# Reshaping a nanobody's interface with a Bacteroidota sorting domain protein

The starting design is a 122-residue nanobody that lays its binding loops across the strands and a neighbouring loop of its target, a secretion system C-terminal sorting domain-containing protein from unclassified Bacteroidota.

Target sequence: MALSPNPALNVVKVLNAQEVERVVFYDTLGRKLASFTQDFETLEISNLPKGILLVEIGTLQGQTEIFKLLKI

Starting design: QVQLVESGGGLVQPGGSLRLSCAASGFTGSIIFMGWYRQAPGKQRELVARFAVGGGTNYADSVKGRFTISGDNAKNTVYLQMNSLKPEDTAVYYCNALIEGAVDPWRLNQYWGQGTQVTVSS

Predicted complex (target, then binder):
């Protein structure tokens, strides 16, 4: 799984999202900023703060991956 | 190589308390998160609590107000204080760490401890 684009302005999508059940955004202090449970091709993030975000991607199988994303 | 060493599990009566600890060693990147997951028989592993080195915490709804996660960054150690334990808290508790990758800085590497059994039974 991967995120595109990075850097991201207003929208990001999850590549190879077939088993994804959730995406959660955090700031670098670990505070939750947003959660998404659908529409992983068009995650709207325009209202999130600029800078480095931590993005947790969880699958239906219970696996998780965490990425850095530069929000501009 | 990265090692996560858990301790503090055991058998306790309902209403009791336990304190888990987990120490990380053998890593080369920066630890971003440490935390605890649990897995009861026949269930998927679930997040219990997560501690960010930057100070943020996150808890599962089922443990809020009863469990407290804390960290000692100088020792690369995370603690889980579990109060008011219920039989439903019975599970194997796994320490988890998310550490910056040296090769791919845009991805965190995930590491797991061996697990410690917590049993809450009358």
């Amino acid at each position: 799984m991967a995120l595109s684009p990075n850097p991201a302005l207003n929208v990001v999508k999850v590549l190879n999202a077939q088993e994804v059940e959730r995406v959660v955004f955090y700031d670098t202090l670990g505070r939750k900023l947003a959660s998404f449970t659908q529409d992983f091709e068009t995650l709207e993030i325009s209202n999130l703060p600029k800078g480095i975000l931590l993005v947790e991607i969880g699958t239906l199988q219970g696996q998780t991956e965490i990425f850095k994303l530069l929000k501009i | 190589q990265v090692q996560l060493v858990e301790s503090g599990g055991g058998l306790v009566q309902p209403g009791g308390s336990l304190r888990l600890s987990c120490a990380a060693s053998g890593f080369t990147g920066s630890i971003i998160f440490m935390g605890w997951y649990r897995q009861a028989p026949g269930k998927q592993r679930e997040l219990v609590a997560r501690f960010a080195v930057g100070g943020g915490t996150n808890y599962a709804d089922s443990v809020k107000g009863r469990f407290t996660i804390s960290g000692d960054n100088a020792k690369n150690t995370v603690y889980l204080q579990m109060n008011s334990l219920k039989p439903e808290d019975t599970a194997v508790y796994y320490c988890n760490a998310l550490i910056e990758g040296a090769v791919d800085p845009w991805r965190l590497n995930q590491y797991w401890g061996q697990g410690t059994q917590v049993t809450v039974s009358s």

All structures and binding changes here are computed predictions, not measurements. Numbering runs sequentially along each chain, without an antibody scheme.

In the binder's CDR1, Phe33 rests against target Gly30, Leu54 and Ile66. In CDR2, Arg50 reaches target Tyr26 and Glu56. In CDR3, the backbones of Trp106 and Leu108 hydrogen-bond to those of target Lys68 and Ile66, respectively. This design is the first running best, and changes carry forward only when they improve on the running best.

## 1. p.Gly56Pro

When p.Gly56Pro is introduced, predicted binding is weakened. Gly56, in CDR2, shares a backbone hydrogen bond with target Leu29, whereas the proline variant cannot be placed reliably. Proline lacks an amide hydrogen and restricts the backbone, either of which could disrupt this pairing.

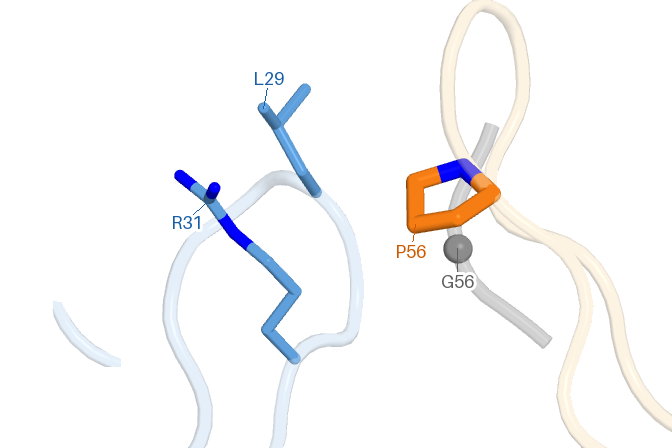
The p.Gly56Pro change, with the old residue gray, the new one orange, and target Leu29 and Arg31 blue. These views use one predicted model apiece and draw its polar contacts as dashes; some don't hold up in repeat predictions, and the text doesn't count them.

## 2. p.Pro105Lys

Bearing p.Pro105Lys, the binder is predicted to bind with about unchanged strength. Either residue at this CDR3 position only grazes target Lys68, which may explain the tolerance. Elsewhere, binder Ala52 gains contact with target Leu29, while binder Trp106 loses target Ile52.

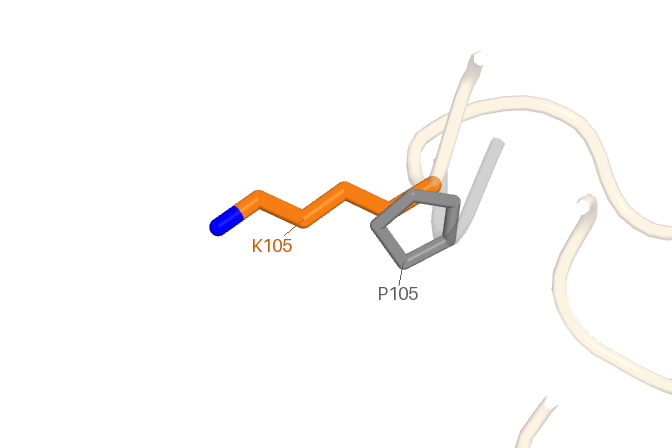
A close-up of p.Pro105Lys, with no target residue near enough to draw.

## 3. p.Leu98Phe/p.Leu108Lys

The binder bearing p.Leu98Phe/p.Leu108Lys performs like the running best in the prediction. Both CDR3 leucines originally touch target Ile66. Phe98 also reaches target Leu54, but Lys108 finds no lasting partner. The binder shifts, bringing its Ile32 against target Thr28, Leu29 and Leu54 while its Trp106 leaves target Ile52 and Lys68. Gains and losses may cancel.

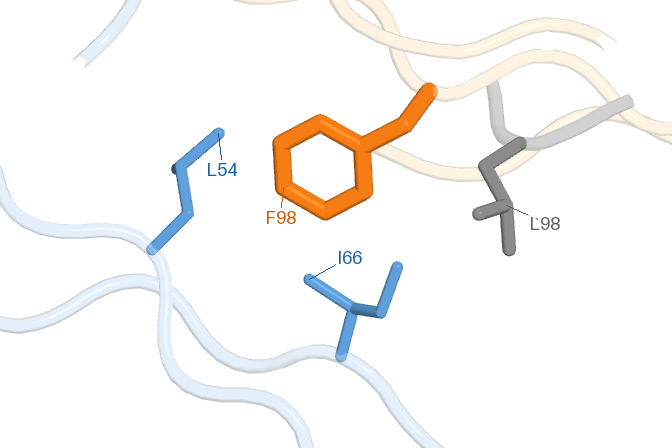
The p.Leu98Phe change beside target Leu54 and Ile66.

## 4. p.Leu98Ser/p.Leu108Arg

For p.Leu98Ser/p.Leu108Arg, the prediction is a far looser binder, with no dependable placement. Replacing both leucines with polar residues probably strips hydrophobic cover from target Ile66, though neither change can be blamed alone.

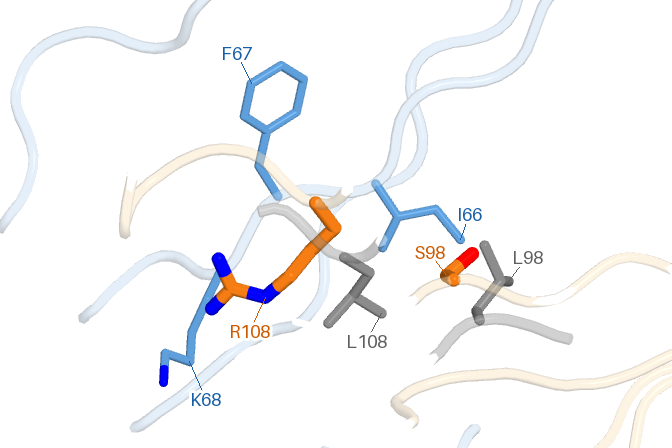
The p.Leu98Ser/p.Leu108Arg changes with target Ile66, Phe67 and Lys68.

## 5. p.Phe33Lys

Once p.Phe33Lys is in the sequence, expected affinity is much lower. The ring that lies against target Gly30, Leu54 and Ile66 is gone, and no convincing complex emerges. A flexible, charged side chain seems poorly suited to this nonpolar patch.

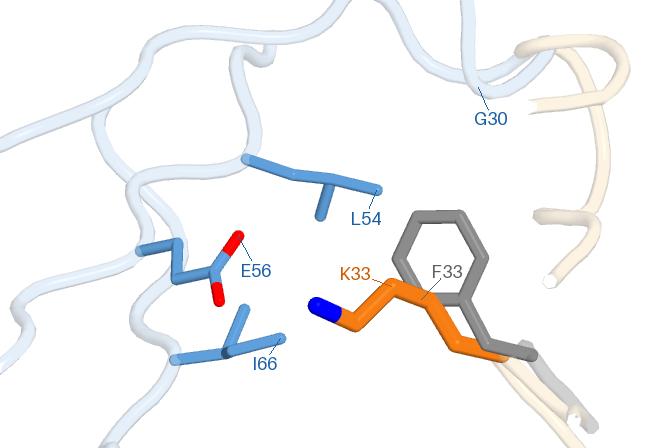
The p.Phe33Lys variant overlaid on the earlier pose, with target Gly30, Leu54, Glu56 and Ile66.

## 6. p.Arg50Met

When p.Arg50Met enters the running best, modelled binding is essentially unchanged. Arginine's hydrogen bond to target Tyr26 and salt bridge to target Glu56 give way to a faint contact with target Leu29. Those polar links therefore appear dispensable here, although Arg50 stays.

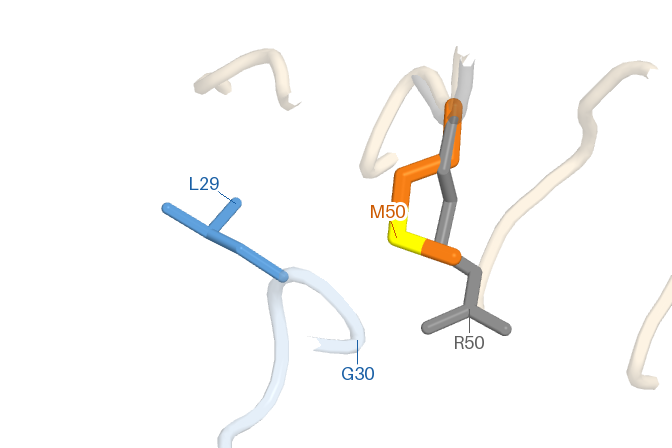
The p.Arg50Met change near target Leu29 and Gly30, with the old binder overlaid on the new pose.

## 7. p.Arg107Leu

Bearing p.Arg107Leu, the binder is predicted to bind more strongly, and it becomes the running best. In CDR3, Arg107 forms a salt bridge with target Glu65 and leans on target Phe67, yet Leu107 holds no consistent contact.

Elsewhere, the binder's framework Gln44 meets target Gln61 and Gly62, and its Pro105 backbone bonds to target Lys68, while the backbone bonds of its Trp106 and Leu108 drop out. These contacts do not clearly explain the gain.

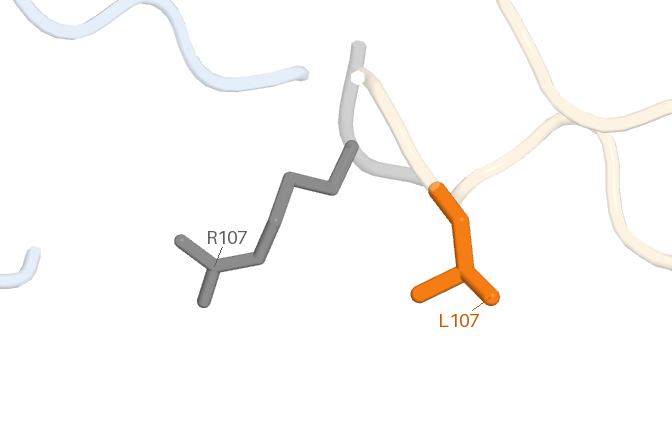
The p.Arg107Leu change, with the old binder overlaid on the new pose and no target residue close enough to show.

## 8. p.Leu98Arg

The binder bearing p.Leu98Arg is predicted to outperform the running best, and the change is kept alongside Leu107. Arg98 preserves leucine's contact with target Ile66 and adds a hydrogen bond to target Thr64. Its hydrocarbon stem plausibly stands in for leucine while its tip reaches a polar partner. Binder Trp106 also regains its backbone bond to target Lys68, and binder Leu107 now touches target Phe67.

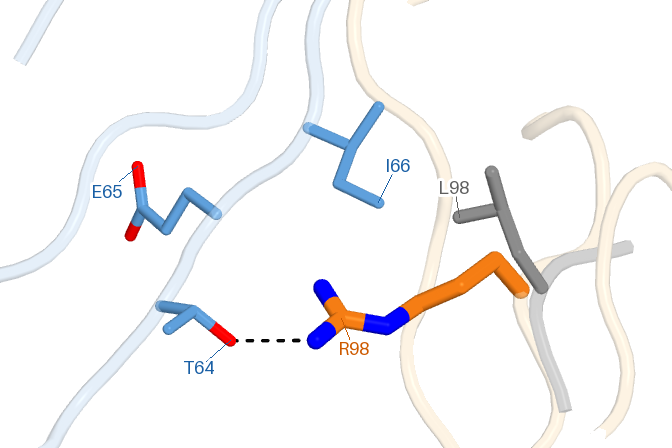
The p.Leu98Arg change with target Thr64, Glu65 and Ile66.

## 9. p.Phe33Ser/p.Leu108Gln

With p.Phe33Ser/p.Leu108Gln, the computed outlook is much looser binding. In the running best, Phe33 and Leu108 both touch target Ile66, and Leu108 again bonds to its backbone. The polar replacements leave the binder without a clear position, perhaps because too much nonpolar contact disappears.

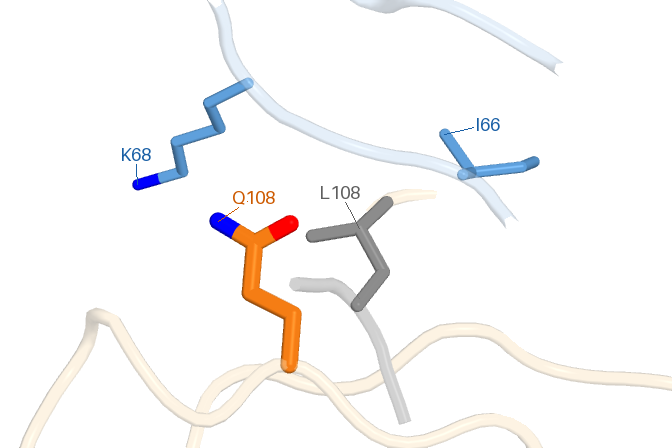
The p.Leu108Gln change overlaid on the earlier pose, beside target Ile66 and Lys68.

## 10. p.Arg50His

Once p.Arg50His is in place, predicted affinity is lower. Histidine sits against target Tyr26 but reproduces neither arginine's hydrogen bond nor its salt bridge, and binder Arg98 loses its bond to target Thr64. Since methionine is tolerated without arginine's links in an earlier background, the ring's fit may matter more than the lost charge.

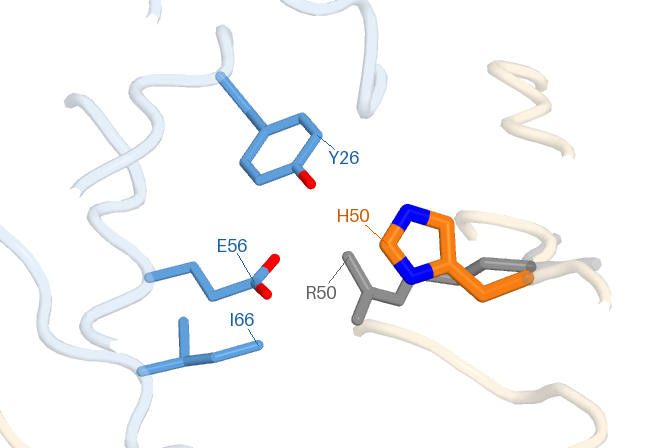
The p.Arg50His change with target Tyr26, Glu56 and Ile66.

## 11. p.Leu108Pro

When p.Leu108Pro is introduced, modelled binding is greatly weakened, and the binder's placement becomes uncertain. Leu108 engages target Ile66 through both side chain and backbone. Proline has less reach and cannot donate a backbone hydrogen bond, so it probably compromises both roles.

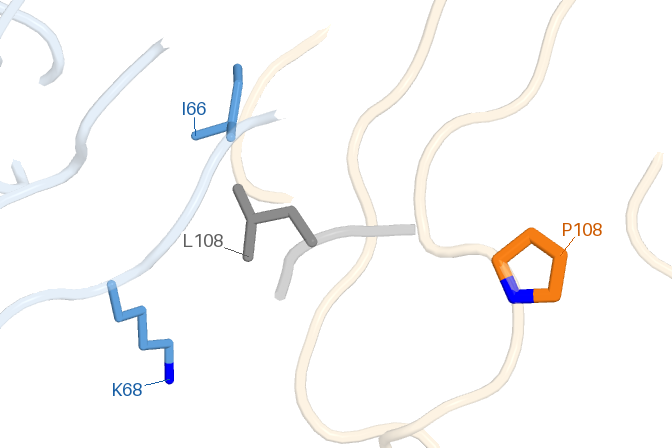
The p.Leu108Pro variant overlaid on the earlier pose, with target Ile66 and Lys68.

## 12. p.Ile32Val/p.Asn58His

Bearing p.Ile32Val/p.Asn58His, the binder is expected to bind less strongly. In CDR1, Val32 settles against target Leu54, which isoleucine only brushes. In CDR2, His58 loses asparagine's hydrogen bond to the target Gly30 backbone, and binder Gln44 loses one to the target Leu60 backbone. The lost bonds may outweigh the closer fit, but the two changes are not tested separately.

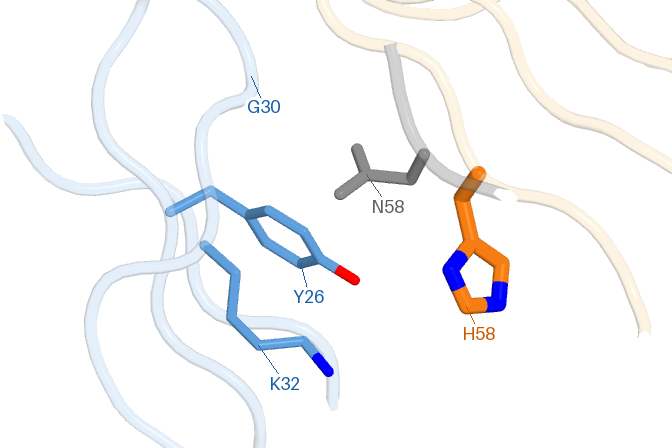
The p.Asn58His change with target Tyr26, Gly30 and Lys32.

## 13. p.Arg50Pro

The binder bearing p.Arg50Pro underperforms the running best in the prediction. Proline touches target Leu29 in place of Tyr26 and Glu56, and the binder moves, taking its Phe33 off target Gly30 and Ile66. Proline may distort the base of CDR2, and new contacts elsewhere apparently fail to compensate.

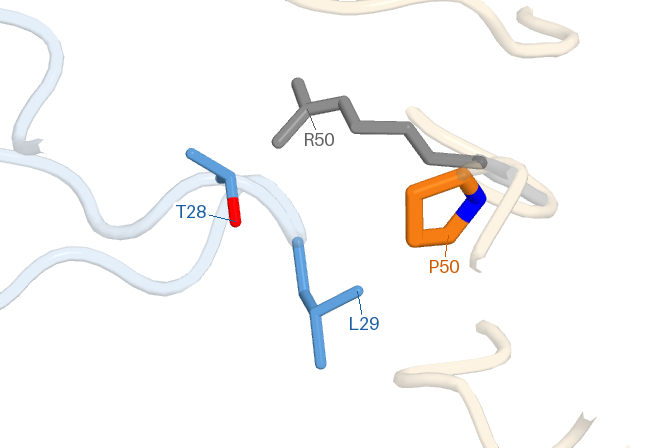
The p.Arg50Pro change near target Thr28 and Leu29, with the old binder overlaid on the new pose.

## 14. p.Phe33Ser

For p.Phe33Ser alone, the forecast is a far looser binder, with no trustworthy bound arrangement. Serine is presumably too small and polar to cover the patch around target Ile66 as phenylalanine does. This change could account for design 9 by itself, leaving the effect of Gln108 unknown.

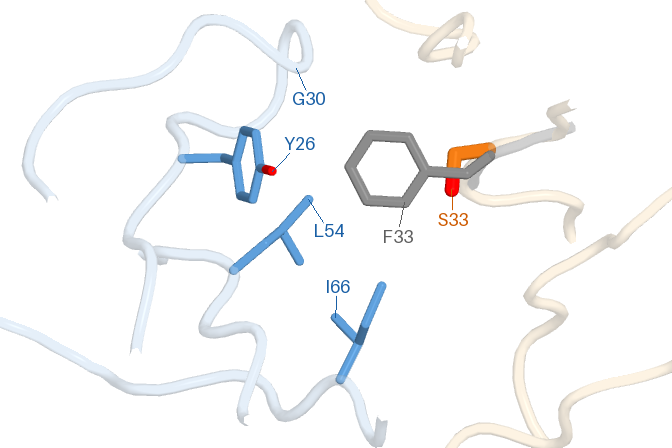
The p.Phe33Ser variant overlaid on the earlier pose, with target Tyr26, Gly30, Leu54 and Ile66.

## 15. p.Arg50Asn/p.Gly56Val

Once p.Arg50Asn/p.Gly56Val is in the sequence, computed affinity is much lower, and no well-defined complex results. Asparagine may be too short to replace arginine at target Tyr26 and Glu56, while branched valine may hinder the backbone's approach to target Leu29. Their separate effects are unresolved.

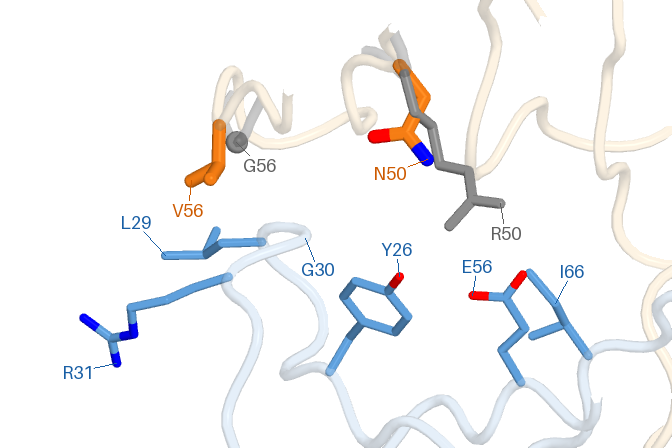
The p.Arg50Asn/p.Gly56Val changes with target Tyr26, Leu29, Gly30, Arg31, Glu56 and Ile66.

## 16. p.Leu107Phe/p.Leu108Phe

When p.Leu107Phe/p.Leu108Phe is introduced into the running best, predicted binding is greatly improved, and both changes are kept. Phe107 maintains leucine's contact with target Phe67. Phe108 retains the side-chain contact and backbone bond with target Ile66 and extends to target Leu54 and Lys68.

The other loops adjust: binder Ile32 gains target Leu29, binder Phe33 trades target Leu54 for Tyr26, and binder Gly56 loses its backbone bond. The larger rings plausibly cover the strands more fully, though the credit belongs to the pair.

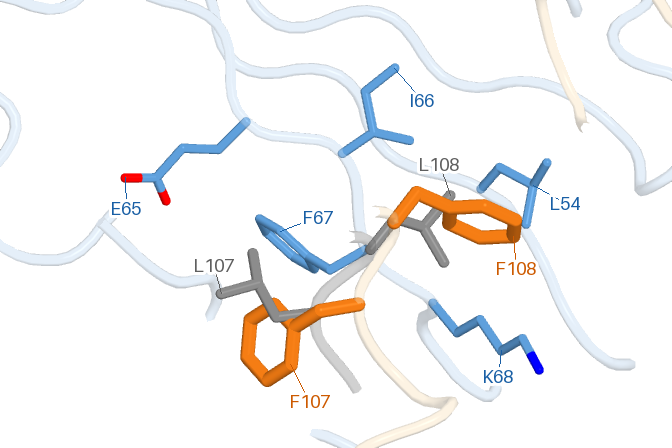
The p.Leu107Phe/p.Leu108Phe changes with target Leu54, Glu65, Ile66, Phe67 and Lys68.

## What the predictions favor

The overall best is design 16, which carries p.Leu98Arg/p.Arg107Phe/p.Leu108Phe relative to the start. Its interface is confidently modelled, and its predicted binding is far better than the starting design's.

Final sequence: QVQLVESGGGLVQPGGSLRLSCAASGFTGSIIFMGWYRQAPGKQRELVARFAVGGGTNYADSVKGRFTISGDNAKNTVYLQMNSLKPEDTAVYYCNARIEGAVDPWFFNQYWGQGTQVTVSS

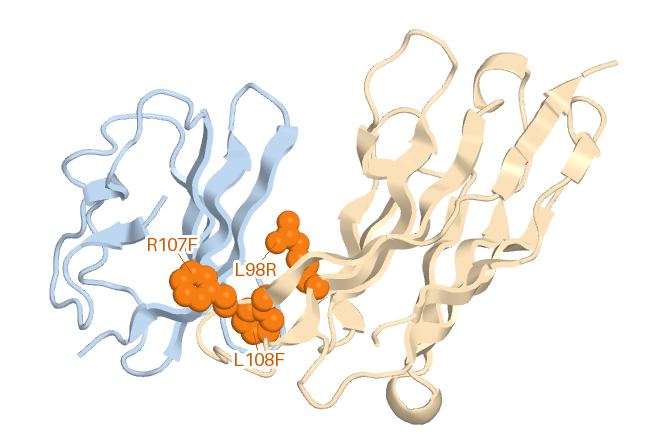
The final complex, with the target pale blue, the binder pale orange, and side chains that differ from the start as orange spheres.

The predictions favor hydrophobic cover over target Leu54, Ile66 and Phe67, supplied by aromatic side chains at binder positions 33, 107 and 108. They also favor a CDR3 that pairs with the target strand, through backbone bonds from binder Trp106 and Phe108 to target Lys68 and Ile66.

Polar groups fit where they find partners: binder Arg98 covers target Ile66 while bonding to target Thr64, and binder Glu100 forms a salt bridge with target Lys68. At binder position 50, long, flexible arginine or methionine appears more suitable than histidine or proline.

The changes to avoid in the binder are lysine or serine at 33, proline at 56 or 108, and serine at 98 combined with arginine at 108.